# Reading a nanobody interface on a Halovivax PepSY domain, change by change

The target is a PepSY domain-containing protein from Halovivax, and the sequence below may be only one domain of it. The binder is a nanobody, a single antibody domain that makes contact mainly through three loops, CDR1 to CDR3. Every structure and every binding result here was computed, not measured.

Target sequence: MTTTKSRVPTQGVPSVDAATRHAADALESAGYEAIDVSLPHRTRSTWIVPATTAAGRVRVHIDPRSGATRIVDLDE

Starting binder: QVQLQESGGGLVQPGGSLRLSCAASGRIDSNSAMSWFRQAPGKEREFVATAKWSSGSTFYADSVQGRFTVSRDNAKNTVYLQMNSLKPEDTAVYYCAIWEIRDINNPKTYWGQGTQVTVSS

A model of the two together, with the target as the first chain:
Amino acid sequence: MTTTKSRVPTQGVPSVDAATRHAADALESAGYEAIDVSLPHRTRSTWIVPATTAAGRVRVHIDPRSGATRIVDLDE
Amino acid sequence: QVQLQESGGGLVQPGGSLRLSCAASGRIDSNSAMSWFRQAPGKEREFVATAKWSSGSTFYADSVQGRFTVSRDNAKNTVYLQMNSLKPEDTAVYYCAIWEIRDINNPKTYWGQGTQVTVSS
């Protein structure tokens, strides 16, 4: 006896661990080094992931549904 | 284009100190960072320390925290790495690098040629 739901589960970045890995990957792909990711924070619409790098402090914003990312310079 | 010249390396006994310099020629954007990396023979390059040009923020690898200090001399366009309480494990070629961040999604890096530090009895 199985109840079928038509709703597709949320894709992208569903957890703190996923947000951590996603942010590290995004920074590495952009060319950053010495990446040290801090604890992700979730708002209603966004993962906010602070990090330090050899190039300075940054923050990665991640859309939890799509995985789309934006990097913000915190040392400006 | 930025060119970097490291200096100050040499041979020192355990417990000793050295001061590395990295002089930059050319213009350095205010949103740049200068960092030190090192590479020992047969090992991958590892991060040592960084100083952010505009904010003055500094960050250190755990292995050097409390022993190494990065600083700047704005008039000389130079960054220093003061290395105290040196250990044989600190033996490496030390490189300075400048991170130029005109595009936050594509930072550009310029590397010096390196200076040898040897810590040996």
């Amino acid at each position: 006896m199985t109840t079928t739901k038509s709703r597709v589960p949320t894709q992208g970045v569903p957890s703190v661990d996923a947000a951590t890995r996603h942010a590290a990957d995004a920074l590495e792909s952009a060319g950053y080094e010495a990446i040290d990711v801090s604890l992700p924070h979730r708002t209603r619409s966004t993962w906010i992931v602070p990090a330090t790098t050899a190039a300075g402090r940054v923050r990665v914003h991640i859309d939890p549904r799509s995985g789309a990312t934006r990097i913000v310079d915190l040392d400006e | 284009q930025v060119q970097l010249q490291e200096s100050g390396g040499g041979l020192v006994q355990p417990g000793g100190s050295l001061r590395l310099s990295c002089a930059a020629s050319g213009r350095i954007d205010s949103n740049s960072a200068m960092s030190w990396f090192r590479q020992a023979p047969g090992k991958e390059r590892e991060f040592v320390a960084t100083a952010k040009w505009s904010s003055g923020s500094t960050f250190y690898a755990d292995s050097v925290q409390g022993r190494f200090t990065v600083s700047r001399d704005n008039a000389k366009n130079t960054v220093y790495l003061q290395m105290n309480s040196l250990k044989p494990e600190d033996t490496a070629v030390y490189y300075c690098a400048i991170w130029e961040i005109r595009d936050i999604n594509n930072p550009k890096t310029y590397w010096g040629q390196g200076t040898q530090v040897t810590v040996s009895s």

Numbering is sequential along each chain, not an antibody scheme.

The site combined small nonpolar residues (A34, A54, A55), a nonpolar strand residue (I71), the aromatic Y32 and several acids (E33, D73, D75), with R57 as a positive charge among them. In the starting binder, W99 lay against target Y32, E33, A54 and A55, while K52 formed a salt bridge with target D73 and R45 formed one with target E33. Binder F37 and F47, both framework residues, covered the alanines. Each step below was compared with the incumbent, meaning the best design so far.

## CDR2 over A54 to R57, with A33 beside it

Step 1 was T50E. Predicted binding of this binder to the target, given T50E, dropped sharply, so the incumbent stayed. T50 sat in CDR2, touching target A54 and hydrogen-bonding to its backbone through the side chain. The variant gave no dependable pose, so its new contacts can't be read. A likely reason is that glutamate brought a larger, charged group to a spot beside a small nonpolar residue.

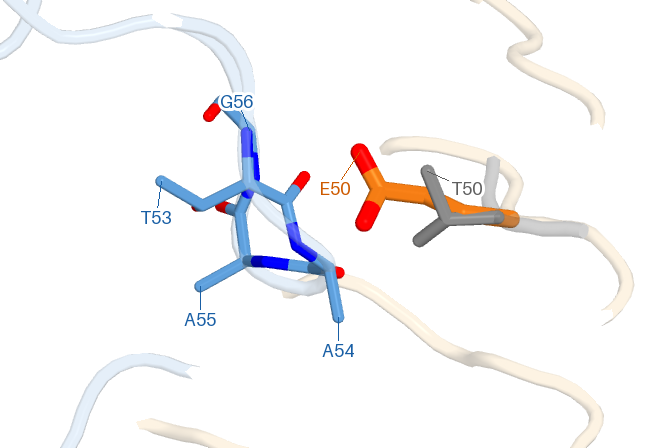
T50E near target T53, A54, A55 and G56, with the old side chain gray, the new one orange and the target's residues blue; the variant is laid onto the earlier design's pose. The close-ups each come from a single predicted structure, whose polar contacts are dashed; some don't hold up in repeat predictions, and the text doesn't count them.

Step 2 was A33K + S55G + S57P + F59V. The variant was predicted to bind the target far less tightly than the incumbent, which was kept. A33, in CDR1, had rested on target A55; F59, in CDR2, had covered target T52, G56 and R57. S55 and S57 made only light contact around D75 and R57. Valine offers less surface than phenylalanine, which may have hurt, but the pose was unreliable and four changes came together, so no single one can be blamed.

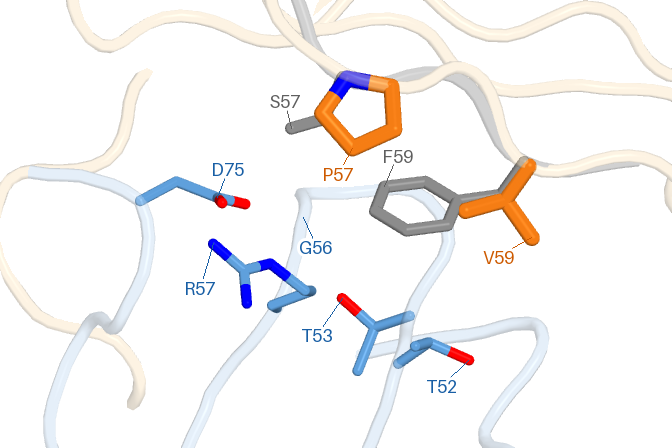
F59V and S57P near target T52, T53, G56, R57 and D75, laid onto the earlier design's pose.

Step 3 was A33F + K52R. One would expect this variant, compared with the incumbent, to bind the target much more weakly, and it was not carried forward. K52 had paired with target D73, hydrogen-bonded to the backbone of A55 and touched G56 and D75. Arginine keeps the positive charge, so the bulk of phenylalanine against target A55 is one suspect. Without a trustworthy pose, that remains a guess.

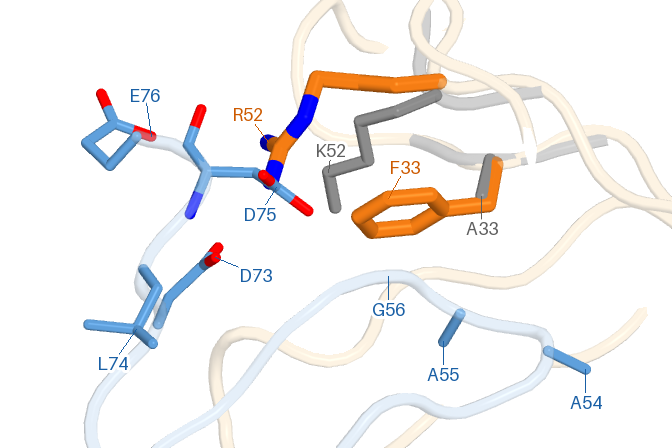
K52R and A33F near target A54, A55, G56, D73, L74, D75 and E76, laid onto the earlier design's pose.

Step 4 was S57A alone. With S57A, the predicted affinity of the binder for the target stayed about where it was, and the incumbent was retained. The serine had only grazed target R57 and D75, and the alanine held no steady contact at all. Losing a contact that slight probably cost little.

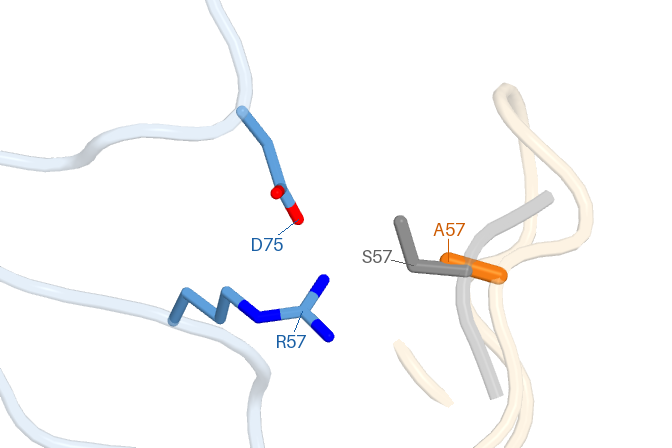
S57A near target R57 and D75.

## CDR2 and CDR3 on either side of A55

Step 5 was D29L + K52R + S57R + W99F. Scoring against the target placed this variant below the incumbent, a plain predicted loss, so it was dropped. R52 kept the salt bridge with target D73 and the hydrogen bond to the A55 backbone. R57 of the binder gained a salt bridge with target D75, though it sat close to the like-charged target R57. F99 kept E33, A54 and A55 but lost Y32, perhaps because phenylalanine has a smaller aromatic face than tryptophan. Binder N31 also lost its hydrogen bond to target D73. The mixture hides which change mattered, and D29 had no steady contact before or after.

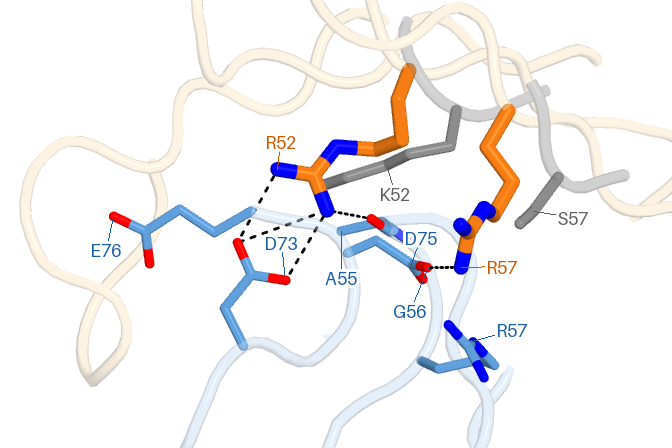
K52R and S57R near target A55, G56, R57, D73, D75 and E76.

Step 6 was F59L + N105H. Predicted binding to the target, given this pair, rose plainly, and the variant became the incumbent. L59 touched the same three target residues as F59 had: T52, G56 and R57. In CDR3, N105 had only brushed target A30 and I71, whereas H105 lay against I71 and hydrogen-bonded to its backbone. That added contact is a plausible source of the gain, but the two changes were never separated. Binder S57 also picked up a hydrogen bond to target D75, while K52 lost its bond to the A55 backbone.

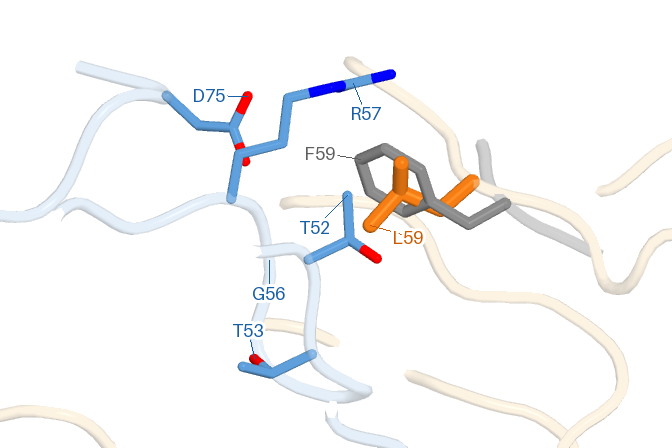
F59L near target T52, T53, G56, R57 and D75.

Step 7 was N31F + P107F. The variant was predicted to bind the target far less tightly than the incumbent, which stayed in place. F31 lost the hydrogen bond that N31 had made to target D73, as expected of a side chain with no polar group. F107, in CDR3, kept Y32 and added A55. Binder S57 lost its bond to target D75, yet K52 and W99 gained hydrogen bonds to the target backbone. These contacts alone don't explain so large a fall.

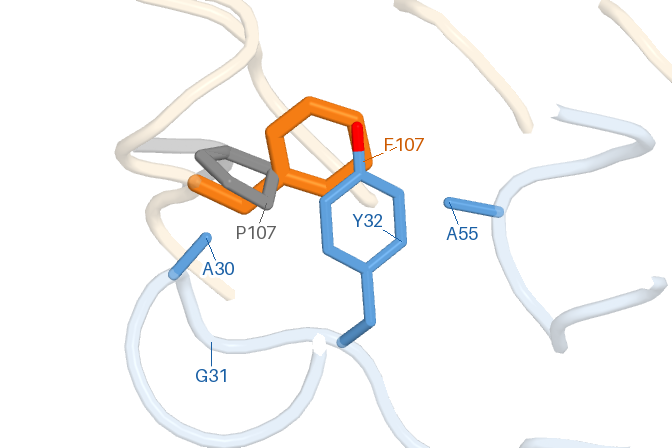
P107F near target A30, G31, Y32 and A55.

Step 8 was S35E + I101G. One would expect this variant, compared with the incumbent, to bind the target much more weakly, so it went no further. S35, in CDR1, sat lightly against target A54, and I101, in CDR3, lightly against Y32 and A55. The change put a charge near an alanine and removed a nonpolar side chain, and either could have hurt. No reliable pose was available to tell them apart.

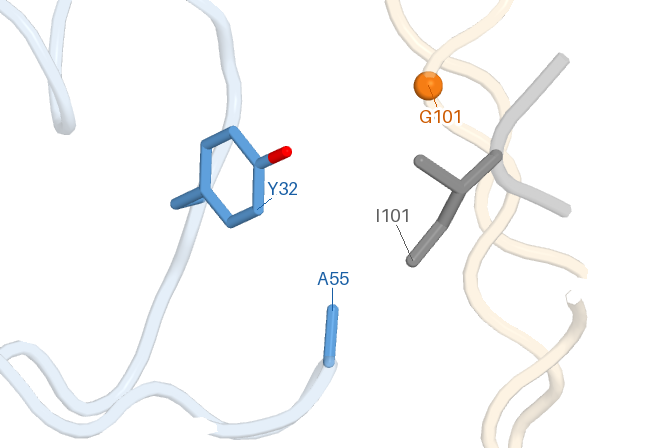
I101G near target Y32 and A55, laid onto the earlier design's pose.

Step 9 was A33G + S35R + S55R + L59I. With these four, the predicted affinity of the binder for the target fell steeply, and the incumbent held. Glycine removed the A33 side chain that had met target A55, and S35R placed a large charged group near A54. Isoleucine replaced a leucine that had covered T52, G56 and R57. The new pose could not be trusted, so the loss can't be assigned.

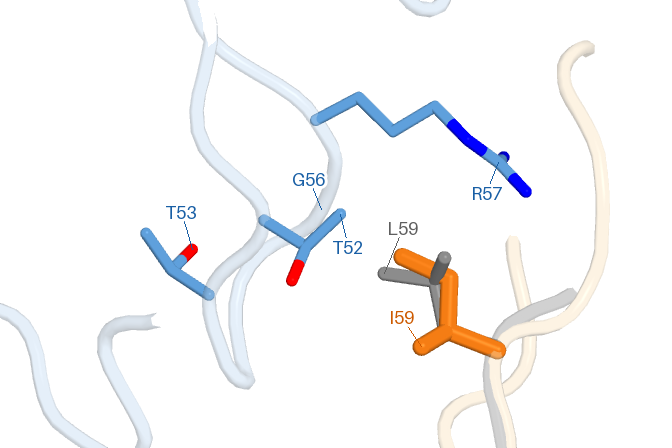
L59I near target T52, T53, G56 and R57, laid onto the earlier design's pose.

## The acidic residues, CDR1 and position 57

Step 10 was N31R + S57R + I101L + T109K. Scoring against the target placed this variant above the incumbent, a plain predicted gain, and it was carried forward. R31 gave up the N31 bond to target D73 and only grazed E76. R57 of the binder formed a salt bridge with target D75, despite the nearby target R57. L101 rested on A55, and K109, at a position with no steady contact before, paired with target E33. Opposite charges probably helped, though the credit is shared among four changes.

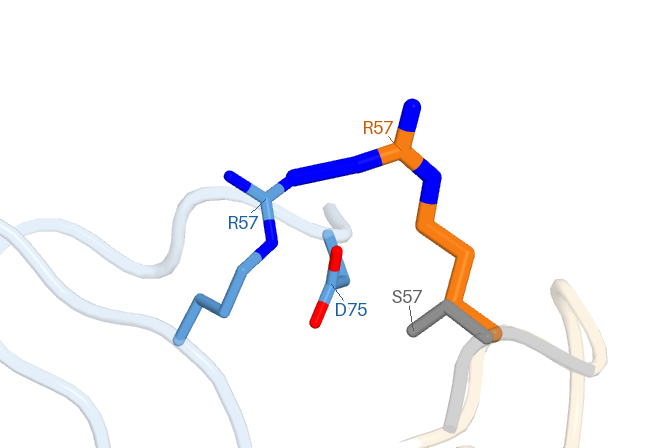
S57R near target R57 and D75.

Step 11 was S35L + R57P. Predicted binding to the target, given both changes, dropped sharply, so the incumbent remained. P57 still touched target R57 and D75, but proline has no charge with which to keep the salt bridge to D75. L35 gained a fuller contact with A54, while F37 lost its own contact there and W99 lost Y32. The bulkier L35 may have disturbed its neighbours, but the pair can't be untangled.

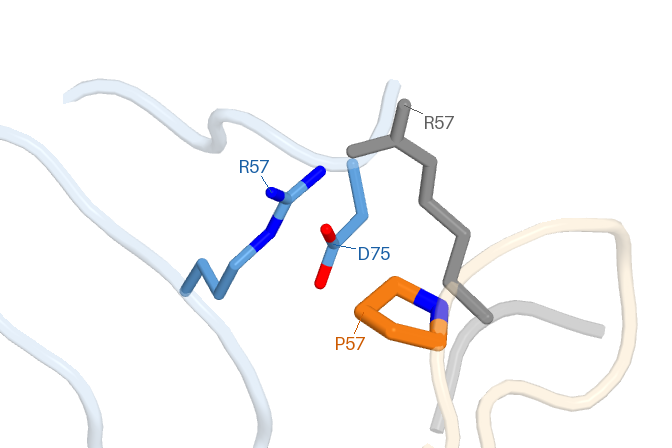
R57P near target R57 and D75.

Step 12 was R31P + S55G. The variant was predicted to bind the target less tightly than the incumbent, a plain loss, and was set aside. Neither position had more than a light contact to lose: R31 with target E76, S55 with D75. The clearer difference lay elsewhere, as L59 lost T52, G56 and R57. Proline and glycine both alter backbone flexibility, which may have shifted the loops.

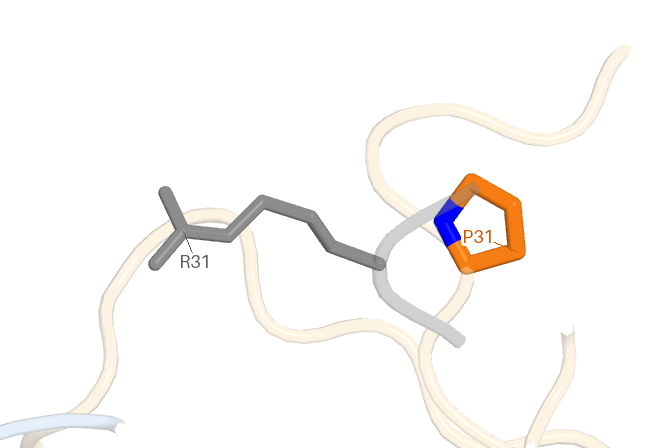
R31P, with the old binder laid onto the new pose; no target residue is close enough to be drawn.

## CDR3 along Y32 and I71, with CDR1 and CDR2 nearby

Step 13 was I104E alone. One would expect this variant, compared with the incumbent, to bind the target much more weakly, and the incumbent was kept. I104 had lain against target I71 and D73 while its backbone hydrogen-bonded to Y32. E104 kept the backbone bond but lost both side-chain contacts. A negative charge suits neither nonpolar I71 nor acidic D73, which fits the result.

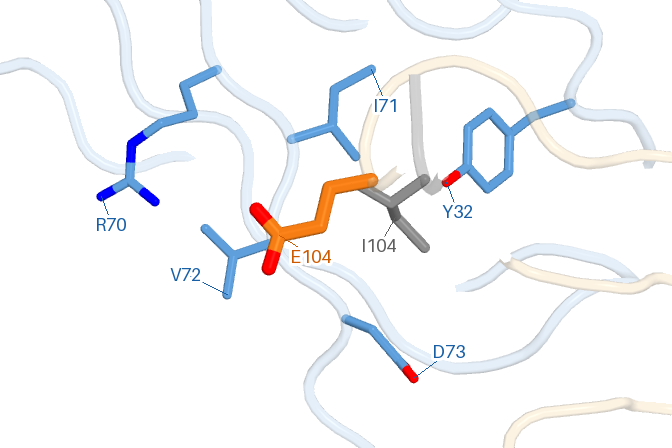
I104E near target Y32, R70, I71, V72 and D73.

Step 14 was R31H + P107S. With these two, the predicted affinity of the binder for the target fell steeply, and neither was adopted. H31 grazed target E76 just as R31 had. P107 had covered A30 and Y32; S107 instead hydrogen-bonded to the A30 backbone. Lost nonpolar surface at 107 is a reasonable suspect, though K52 also lost its salt bridge with target D75.

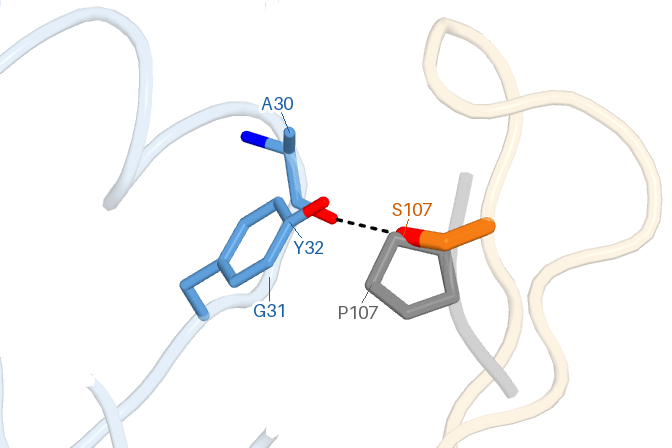
P107S near target A30, G31 and Y32.

Step 15 was S35Y + L101I + H105N + N106R. Scoring against the target placed this variant far below the incumbent in predicted binding, so the incumbent stayed. H105 had touched target R70 and I71 and bonded to the I71 backbone; L101 had rested on A55; S35 and N106 had made only light contacts. Tyrosine at 35 was much bulkier than serine, one possible problem among four. The pose was too uncertain to show more.

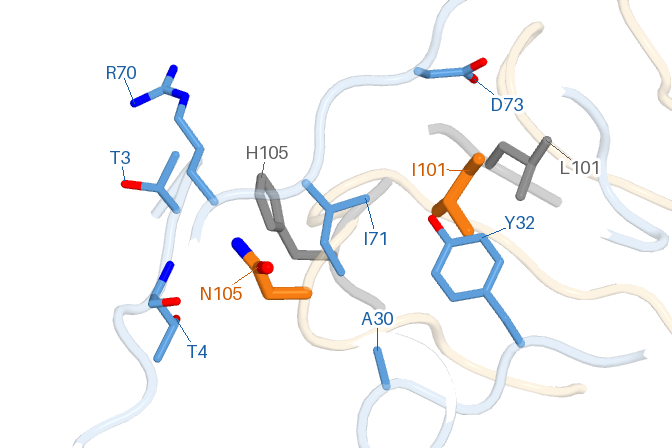
H105N and L101I near target T3, T4, A30, Y32, R70, I71 and D73.

Step 16 was S35D + R57K. Predicted binding to the target, given this pair, dropped sharply, leaving the incumbent unchanged. Lysine retains the positive charge that R57 had used to pair with target D75, so charge loss at 57 can't be the reason. The new charge of D35 near target A54 is a more likely one, but no dependable pose confirmed it.

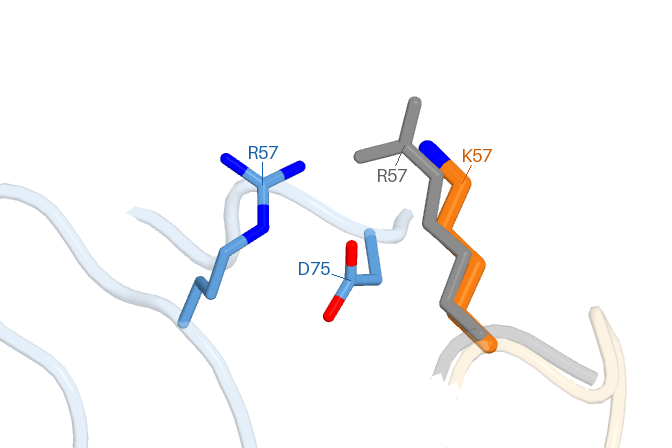
R57K near target R57 and D75, laid onto the earlier design's pose.

Step 17 was I104L alone. The variant was predicted to bind the target more tightly than the incumbent, a plain gain, and it replaced the incumbent. L104 kept the backbone hydrogen bond to target Y32 and the contacts with I71 and D73, and added V72. The extra nonpolar contact probably helped. S55 also gained a hydrogen bond to the D75 backbone, while K52 lost its salt bridge with D75 but kept the one with D73.

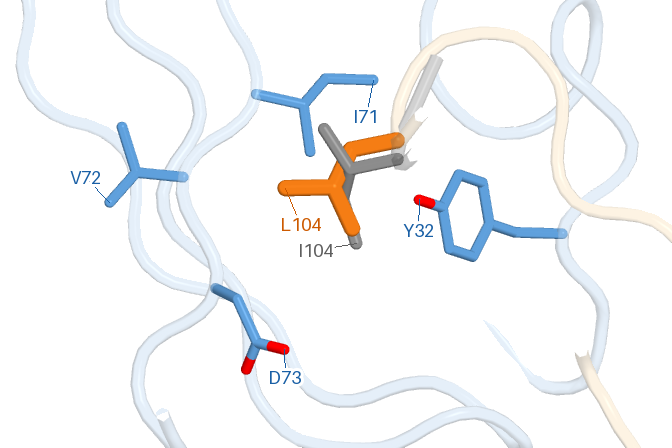
I104L near target Y32, I71, V72 and D73.

The design from step 17 was the best overall, with predicted binding far stronger than the start.

Final binder: QVQLQESGGGLVQPGGSLRLSCAASGRIDSRSAMSWFRQAPGKEREFVATAKWSSGRTLYADSVQGRFTVSRDNAKNTVYLQMNSLKPEDTAVYYCAIWELRDLHNPKKYWGQGTQVTVSS

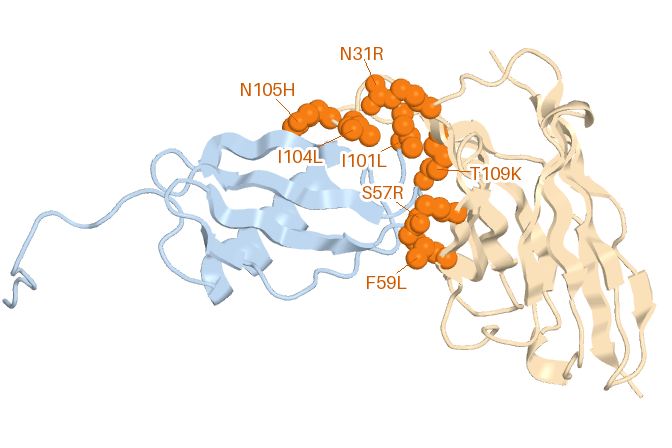
The whole final complex, with the target pale blue, the binder pale orange and the side chains that differ from the start shown as orange spheres.

## What this target wants from a binder

The firmest lessons come from single changes. At 104, the predictions favored a nonpolar side chain against target I71 and V72, with leucine ahead of isoleucine and glutamate far behind. At 50, they favored threonine over glutamate beside A54. At 57, serine and alanine came out level in the starting design.

The rest is more tentative, because changes came together. Arginine at 57 could pair with target D75, but it appeared in one losing set as well as a winning one. Lysine at 109 opposite E33, leucine at 101 on A55, leucine at 59 over T52 and R57, and histidine at 105 on I71 all arrived in winning sets. W99 spanned Y32 to A55, and its one replacement, phenylalanine, sat in a losing set. P107 covered A30 and Y32, and both replacements, phenylalanine and serine, were in sets that fell far behind.

The predictions also favored leaving A33 and S35 small. Every set that altered either one lost heavily, whether the newcomer was charged, bulky or, at 33, even smaller. A sound plan would keep compact residues near A54 and A55, nonpolar ones along I71 and V72, and positive charges facing E33, D73 and D75, while avoiding acids at 50 and 104.